# Point mutations in a minibinder against a Pradovirus peptidase

The target is a peptidase from Pradovirus.

Target sequence: MTTICWDGKHLWADSQATQGDHKHTVRKIMPVSTPTGPVLLGVTGDFTVLRPVLAALKAGEGYEEHVGKSATVLVVKDGVLTVTTGKQQWVEEAPYFDGSGKALALGAYHASKSVAKAMAAAIAHDVYSSGPIIKLKAPVRKA

Starting binder sequence: PDYPLLAQLSPEDRAIFDRGLAEDEDFAVFARRYRDDEESMRDLFRNYAMEMVGPGYRPSFDQ

Computed backbone of the complex, before any changes:
């Protein structure tokens, strides 16, 4: 389960994976080098999509066919967020929240206008989201 | 081509950074892109070091 956010400059995520009645720390957002430039990748839901999506991105190939309804994949390239689920893709504007903690994060964001506080609120109150909070700035296009 | 962040790292952190440059293509690409943006370099290194060492790892600049 996940709390993930695109704020227009950074991709943010919690670090919790749940397996039965145990939780583990995992990386949900990561930098990826692709043939057309660097992107940020985020994954929520079914994490088994990570390997084929990552391979496709690094090869400069389409990845939407690997992303069924049980997963949502976020790709930030050149400041634009593309969201993929159910083999369909679309662009979302910032701020964008997703995952099990999204309602908690969005509510706290609306009240505070702070993504840091939104992520903290989600981690504090969503049993399926926990720290550390990971933050990565979107790479800028070279001039 | 020095990285400004390297001057501020402890010997242990420096070894992790150098390993990232040598062995992790994604880290190396992003480190080169963020070279002159200290906040982005710190965020990048935090995430890399946490993955390589463990979720409790704190870089020297955060202590």
């Amino acid at each position: 389960m996940t709390t993930i956010c695109w704020d227009g400059k950074h991709l943010w995520a919690d670090s919790q994976a749940t397996q039965g009645d145990h939780k583990h720390t995992v990386r949900k957002i990561m930098p990826v080098s692709t043939p057309t430039g660097p992107v940020l990748l985020g994954v929520t839901g079914d994490f088994t999509v990570l390997r084929p999506v990552l391979a496709a991105l690094k090869a400069g190939e389409g990845y939407e066919e690997h992303v069924g309804k049980s997963a949502t994949v976020l790709v930030v390239k050149d400041g634009v967020l593309t969201v993929t689920t159910g083999k369909q893709q679309w662009v979302e504007e910032a701020p964008y929240f997703d995952g099990s903690g999204k309602a908690l994060a969005l509510g706290a964001y609306h009240a505070s206008k702070s993504v840091a506080k939104a992520m903290a609120a989600a981690i504090a109150h969503d049993v399926y989201s926990s720290g550390p909070i990971i933050k990565l700035k979107a790479p800028v296009r070279k001039a | 081509p020095d990285y400004p962040l390297l001057a501020q790292l402890s010997p242990e952190d420096r070894a992790i950074f150098d390993r990232g440059l040598a062995e992790d293509e994604d880290f190396a690409v992003f480190a080169r892109r963020y070279r002159d943006d200290e906040e982005s370099m710190r965020d990048l290194f935090r995430n890399y070091a946490m993955e390589m060492v463990g979720p409790g790892y704190r870089p020297s600049f955060d202590q």

All structures and binding outcomes here are computed, not measured.

## Trial 1: p.Asp26Leu

With p.Asp26Leu, predicted binding is far weaker than for the starting design, which remains the template (the best design so far). In binder helix 3, Asp26 rests against target Pro31 and Val32, hydrogen-bonds to the Ser33 backbone and forms a salt bridge with Lys58. The variant cannot be placed reliably, plausibly because leucine's side chain makes neither polar interaction.

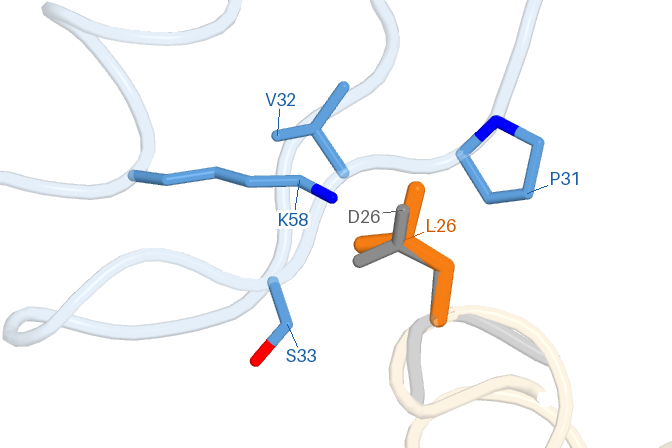
Binder p.Asp26Leu overlaid on the template's pose, with the old side chain gray, the new one orange, and target Pro31, Val32, Ser33 and Lys58 blue. Each close-up shows one of several predicted models, with close polar atoms joined by dashes; a bond that most other predictions lack is treated as absent in the text.

## Trial 2: p.Arg32Glu

The p.Arg32Glu mutation is predicted to boost binding and joins the template. Arg32, in binder helix 3, has no stable target contact. Glu32 only grazes target Lys142, while binder Glu25 gains contact with target Ser33. Reversing the charge near a lysine may improve the electrostatic match.

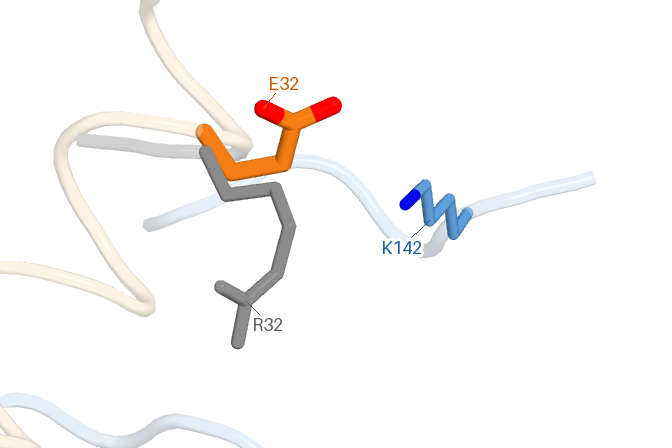
Binder p.Arg32Glu beside target Lys142.

## Trial 3: p.Asp26Tyr

The p.Asp26Tyr variant is far less likely to bind, by the model, and is dropped. No dependable binding geometry emerges. Tyrosine lacks the charge that pairs aspartate with target Lys58, and its ring may fit poorly beside target Pro31 and Val32.

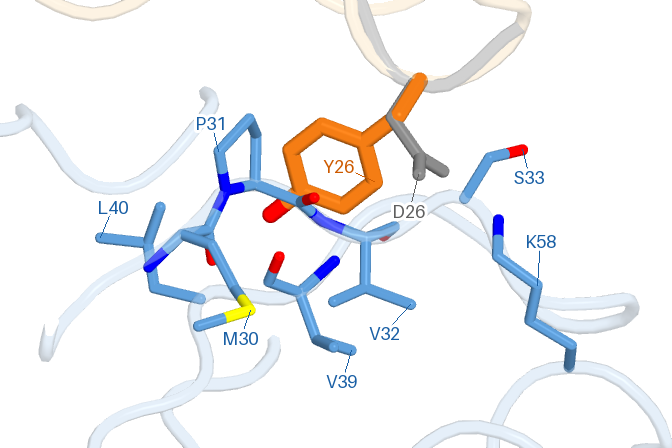
Binder p.Asp26Tyr overlaid on the template's pose, near target Pro31, Val32, Ser33 and Lys58.

## Trial 4: p.Phe30Arg

The p.Phe30Arg variant comes out far behind in the prediction, so the template stands. Phe30, in binder helix 3, nestles among target Pro31, Val32, Pro38, Leu40 and Pro139. With arginine the binder's placement becomes uncertain, probably because burying a charge in this nonpolar patch is costly.

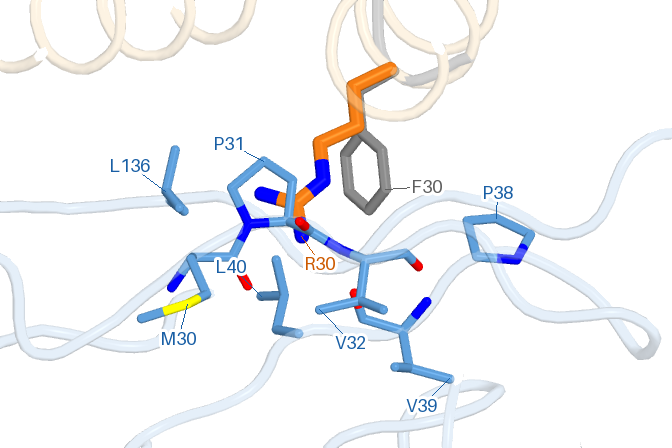
Binder p.Phe30Arg overlaid on the template's pose, near target Pro31, Val32, Pro38 and Leu40.

## Trial 5: p.Arg33Asn

Predicted binding is much stronger with p.Arg33Asn, which is carried forward. Arg33, in binder helix 3, touches target Pro38 and Lys142 and hydrogen-bonds to the Val140 backbone, but holds its positive charge close to that lysine. Asn33 keeps the hydrogen bond and lies against target Pro139. Relief of charge repulsion is a likely reason for the gain.

New contacts elsewhere may contribute: binder Asp43 meets target Lys135, binder Leu44 meets target Pro31, and binder Asn47 hydrogen-bonds to target Arg27.

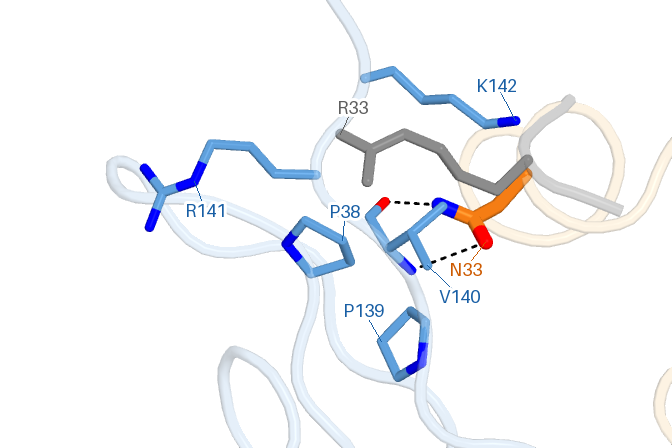
Binder p.Arg33Asn with target Pro38, Pro139, Val140 and Lys142.

## Trial 6: p.Tyr34Lys

The p.Tyr34Lys mutation is predicted to diminish binding and is not kept. Tyr34, in binder helix 3, lies along target Lys137 and hydrogen-bonds to its backbone. Lys34 touches target Lys137 and Pro139 and bonds to the Ala138 backbone instead, while binder Phe30 loses target Val32. The new contacts apparently do not replace what the aromatic residue provides.

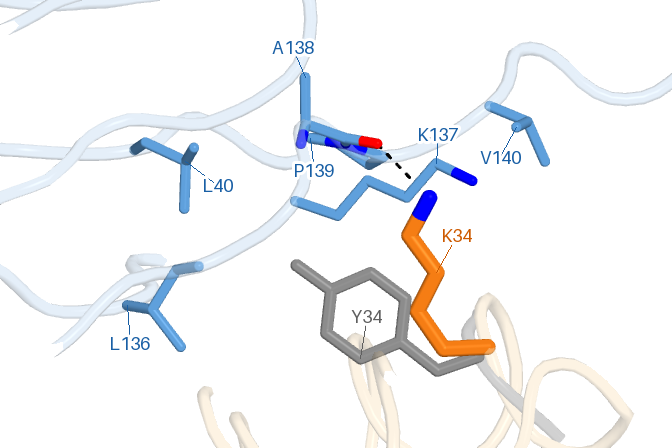
Binder p.Tyr34Lys with target Lys137, Ala138 and Pro139.

## Trial 7: p.Asp37Gln

With p.Asp37Gln, predicted binding is about the same, and the template stays. Asp37, in a binder loop, forms a salt bridge with target Lys137. Gln37 touches and hydrogen-bonds to the same lysine, suggesting that a neutral polar partner suffices.

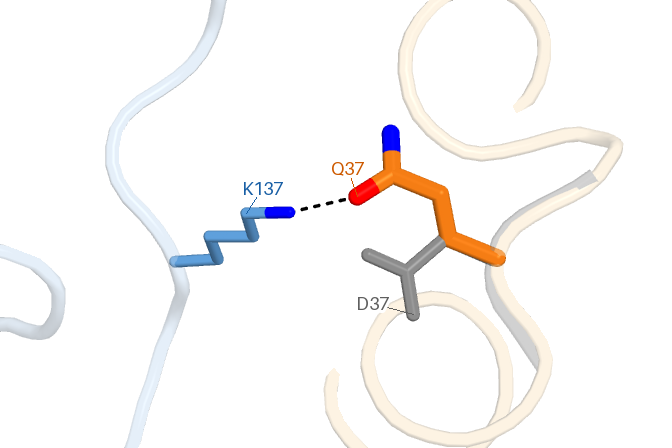
Binder p.Asp37Gln beside target Lys137.

## Trial 8: p.Phe30Ala

By the model, p.Phe30Ala makes the design much less likely to bind, and it is discarded. Of the target's nonpolar patch, alanine reaches only Pro31. Binder Glu25 and Val29 also lose target Ser33, and binder Asp26 loses target Pro31. Binder Tyr34, Ser40 and Asp43 gain contacts along the target strand from Ile134 to Lys137, but these seem unable to offset an underfilled patch.

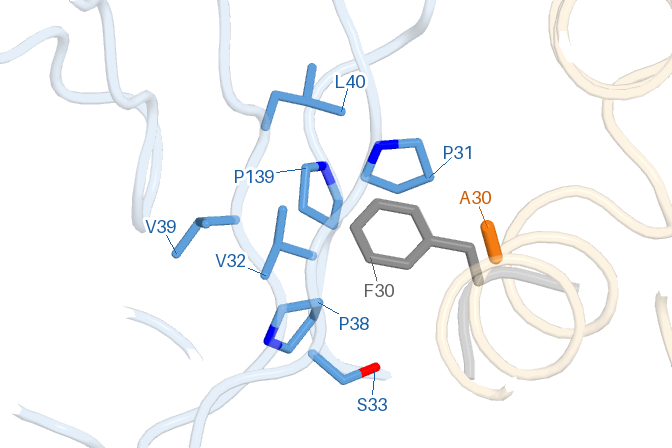
Binder p.Phe30Ala with target Pro31, Val32, Pro38, Leu40 and Pro139.

## Trial 9: p.Tyr34Asp

The p.Tyr34Asp variant falls behind the template in the prediction and is set aside. The short aspartate scarcely reaches target Lys137 and loses tyrosine's bond to its backbone. Binder Phe30 also loses target Val32, and binder Asn33 loses target Pro139 and its bond to Val140. Tyrosine may therefore help seat its neighbours.

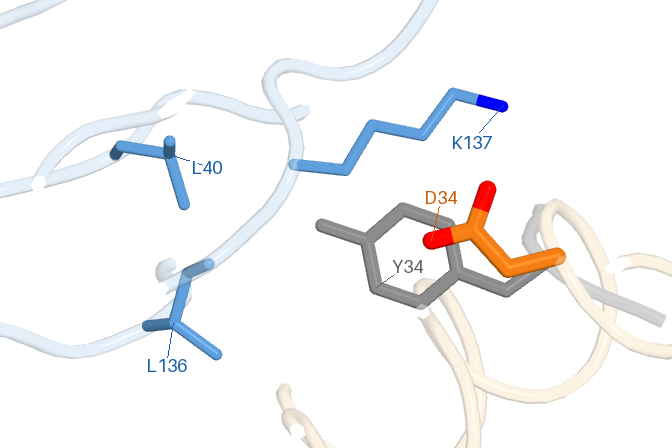
Binder p.Tyr34Asp with target Leu40, Leu136 and Lys137.

## Trial 10: p.Asp37Glu

The p.Asp37Glu variant comes out level in the prediction and is not adopted. Glutamate preserves the salt bridge to target Lys137, so the binder loop appears to accommodate the longer side chain.

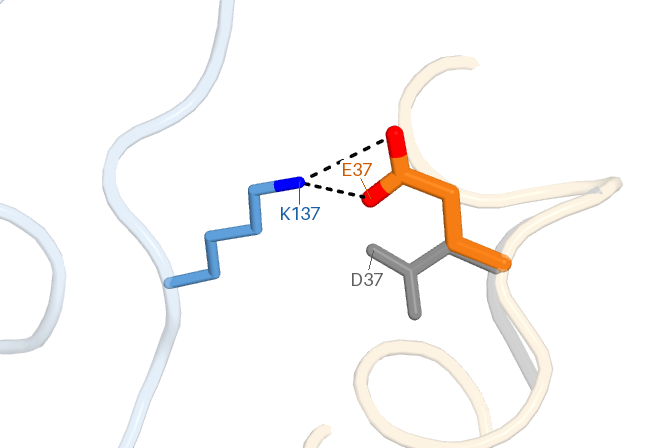
Binder p.Asp37Glu beside target Lys137.

## Trial 11: p.Asp26Tyr

Repeated on the template that now carries Asn33, p.Asp26Tyr again gives far weaker predicted binding and is rejected. Once more the binder has no reliable placement. The gain at position 33 does not appear to compensate for losing aspartate's links to target Ser33 and Lys58.

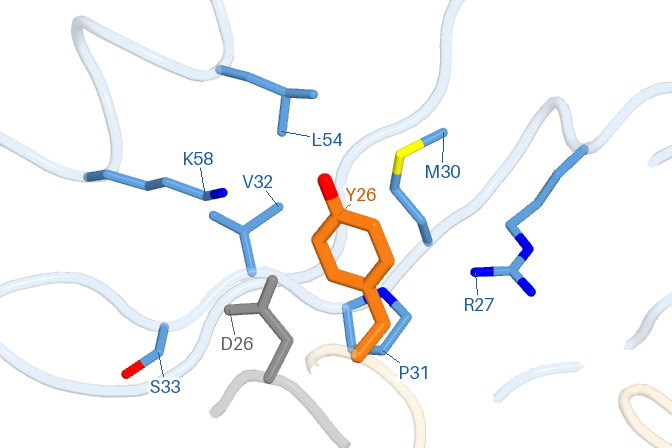
Binder p.Asp26Tyr with target Pro31, Val32, Ser33 and Lys58.

## Trial 12: p.Phe30Trp

The p.Phe30Trp mutation is predicted to diminish binding sharply and is left out. Tryptophan retains most of phenylalanine's partners, exchanging target Val32 for Val39. Binder Asp26 gains a hydrogen bond to target Ser33 but loses Pro31, and binder Glu25 and Val29 lose target Ser33. The same three losses occur with alanine, suggesting that too much bulk, like too little, unseats helix 3.

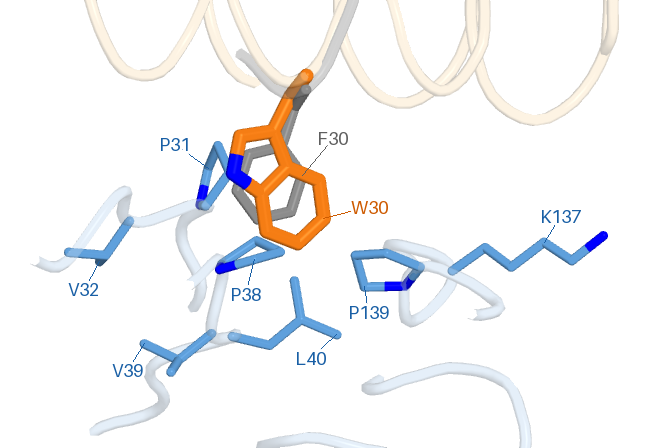
Binder p.Phe30Trp with target Pro31, Val32, Pro38, Val39, Leu40 and Pro139.

## Trial 13: p.Asn47Tyr

The p.Asn47Tyr variant comes out ahead in the prediction and becomes the template. Asn47, in binder helix 4, touches target Arg27, Ile134 and Leu136 and hydrogen-bonds to Arg27 and the Ile29 backbone. Tyr47 keeps the interactions with target Arg27 and Leu136, trading the others for Met30 and Pro31.

Binder Leu44 loses target Pro31, and binder Met50 loses target Val26. The ring's coverage of nonpolar surface, with a hydrogen bond retained, probably outweighs these losses.

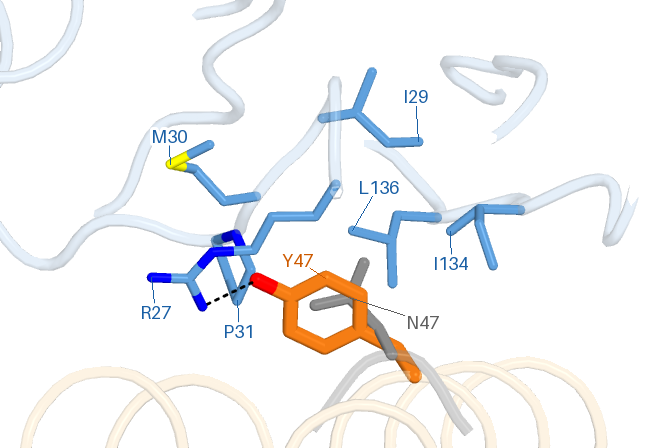
Binder p.Asn47Tyr with target Arg27, Ile29, Met30, Pro31, Ile134 and Leu136.

## Trial 14: p.Leu6Met

Predicted binding is essentially unchanged by p.Leu6Met, and the template keeps leucine. Neither side chain steadily contacts the target from this site in binder helix 1.

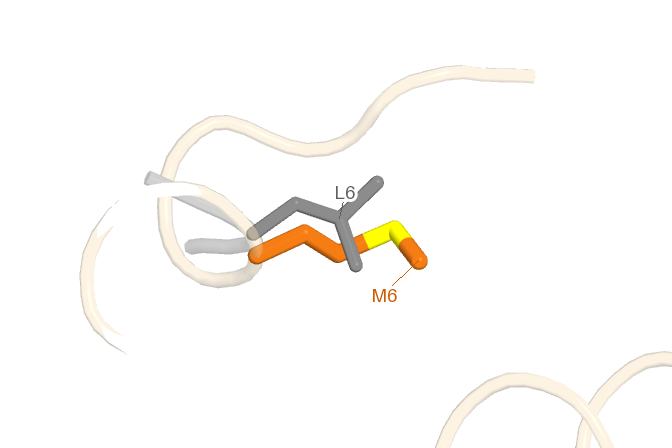
Binder p.Leu6Met, with no target residue near enough to draw.

## Trial 15: p.Ser40Glu

With p.Ser40Glu the design is less likely to bind, by the model, so serine stays. Ser40, in binder helix 4, sits against target Lys137. Glu40 keeps that contact and also touches and hydrogen-bonds to target His10. The contacts do not explain the decline.

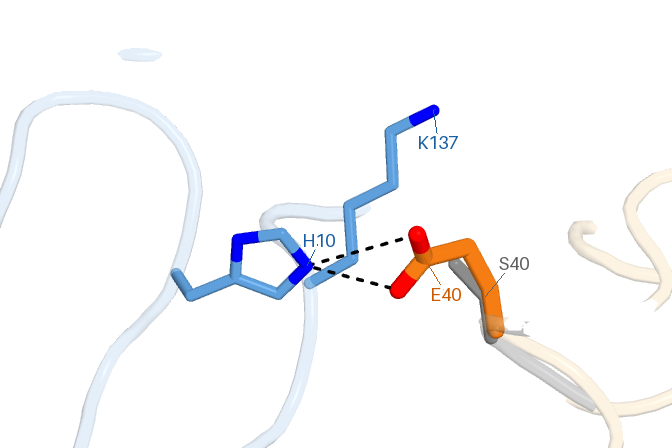
Binder p.Ser40Glu with target His10 and Lys137.

## Trial 16: p.Gln8Glu

The p.Gln8Glu mutation makes little difference to predicted binding and is not retained. This position in binder helix 1 has no lasting target contact before or after. Binder Asn33 loses its packing against target Val140, at no evident cost.

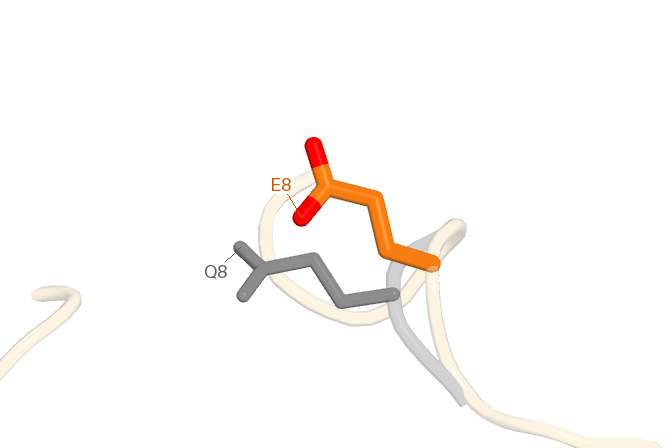
Binder p.Gln8Glu, with no target residue within drawing range.

## Trial 17: p.Pro55Ala

The p.Pro55Ala variant roughly ties in the prediction, leaving the template as it is. Both residues touch target Thr25 from a binder loop, so proline's rigid ring seems unnecessary for this contact.

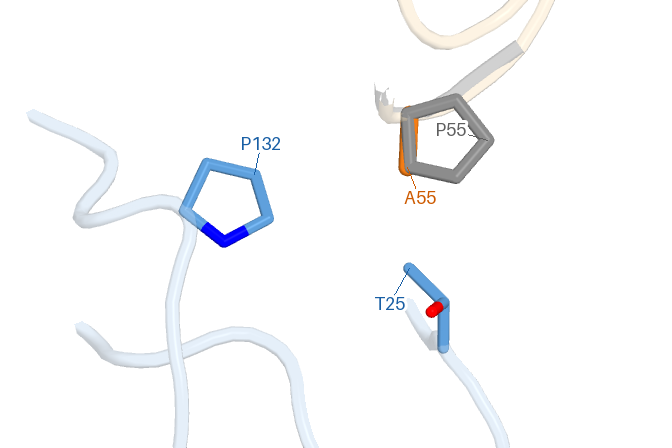
Binder p.Pro55Ala with target Thr25 and Pro132.

## Trial 18: p.Asp37Gln

On the template carrying Tyr47, p.Asp37Gln again leaves predicted binding about the same and is not kept. A hydrogen bond replaces the salt bridge to target Lys137. Binder Glu39 loses its salt bridge to target Lys135 and binder Asn33 its packing against target Val140, suggesting that neither is essential.

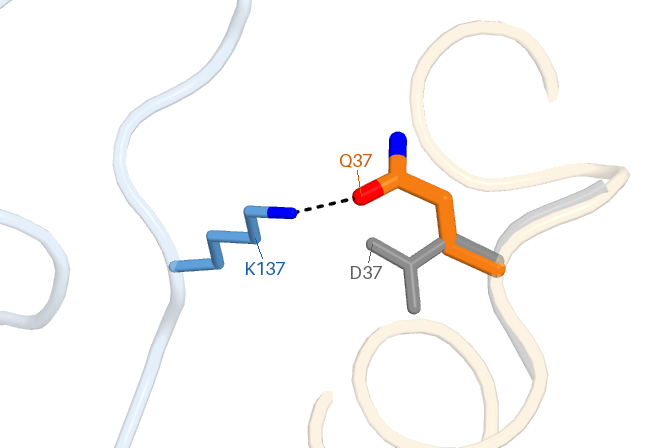
Binder p.Asp37Gln next to target Lys137.

## Trial 19: p.Phe30Met

Predicted binding holds about steady with p.Phe30Met, and the template retains phenylalanine. Methionine reaches target Pro31, Pro38 and Pro139, but not Val32 or Leu40. Binder Val29 shifts from target Ser33 to Pro38, and binder Asn33 loses its packing against target Val140. A flexible nonpolar chain of similar size apparently fills the patch adequately, although only this replacement is tested alongside binder Tyr47.

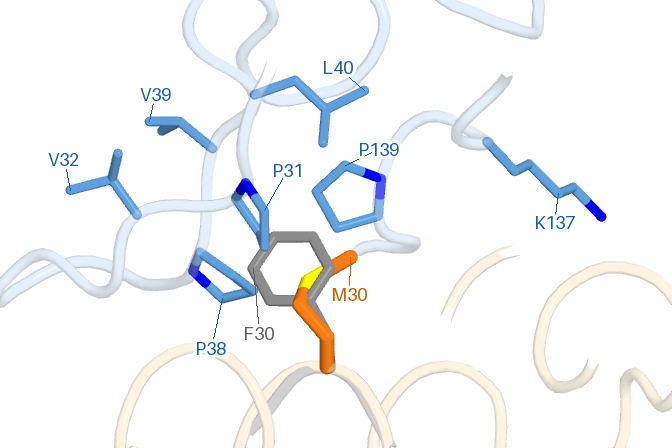
Binder p.Phe30Met with target Pro31, Val32, Pro38, Leu40 and Pro139.

## Final design and target preferences

The best design carries p.Arg32Glu/p.Arg33Asn/p.Asn47Tyr. Its predicted binding is far stronger than the starting design's, and its interface is modelled with confidence.

Final binder sequence: PDYPLLAQLSPEDRAIFDRGLAEDEDFAVFAENYRDDEESMRDLFRYYAMEMVGPGYRPSFDQ

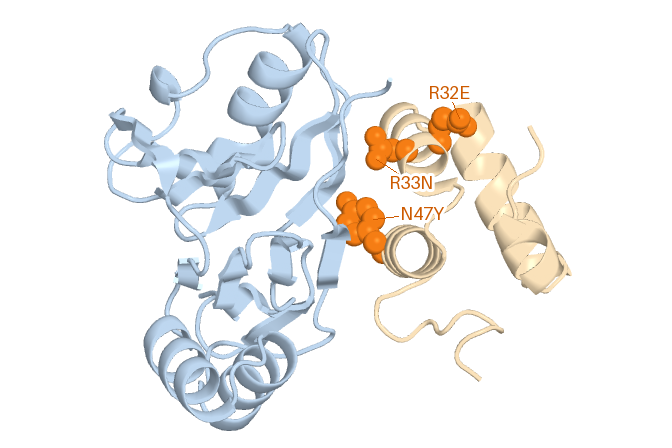
The final complex, with the target pale blue, the binder pale orange and the side chains that differ from the start as orange spheres.

The predictions favor an interface carried by binder helices 3 and 4. Binder position 26 does best with aspartate, facing target Ser33 and Lys58. Position 30 calls for a medium-to-large nonpolar side chain, phenylalanine or methionine, against the target's proline-rich patch. Near target Lys142, the model prefers glutamate at binder position 32 and asparagine at 33 over arginine. Tyrosine suits binder position 34, along target Lys137, and position 47, where it combines nonpolar contact with a hydrogen bond to target Arg27.

Binder position 37 accepts aspartate, glutamate or glutamine, and the single changes tried at 6, 8 and 55 matter little. The predictions disfavor leucine or tyrosine at binder position 26, a tiny, oversized or positively charged residue at 30, lysine or aspartate at 34, and glutamate at 40.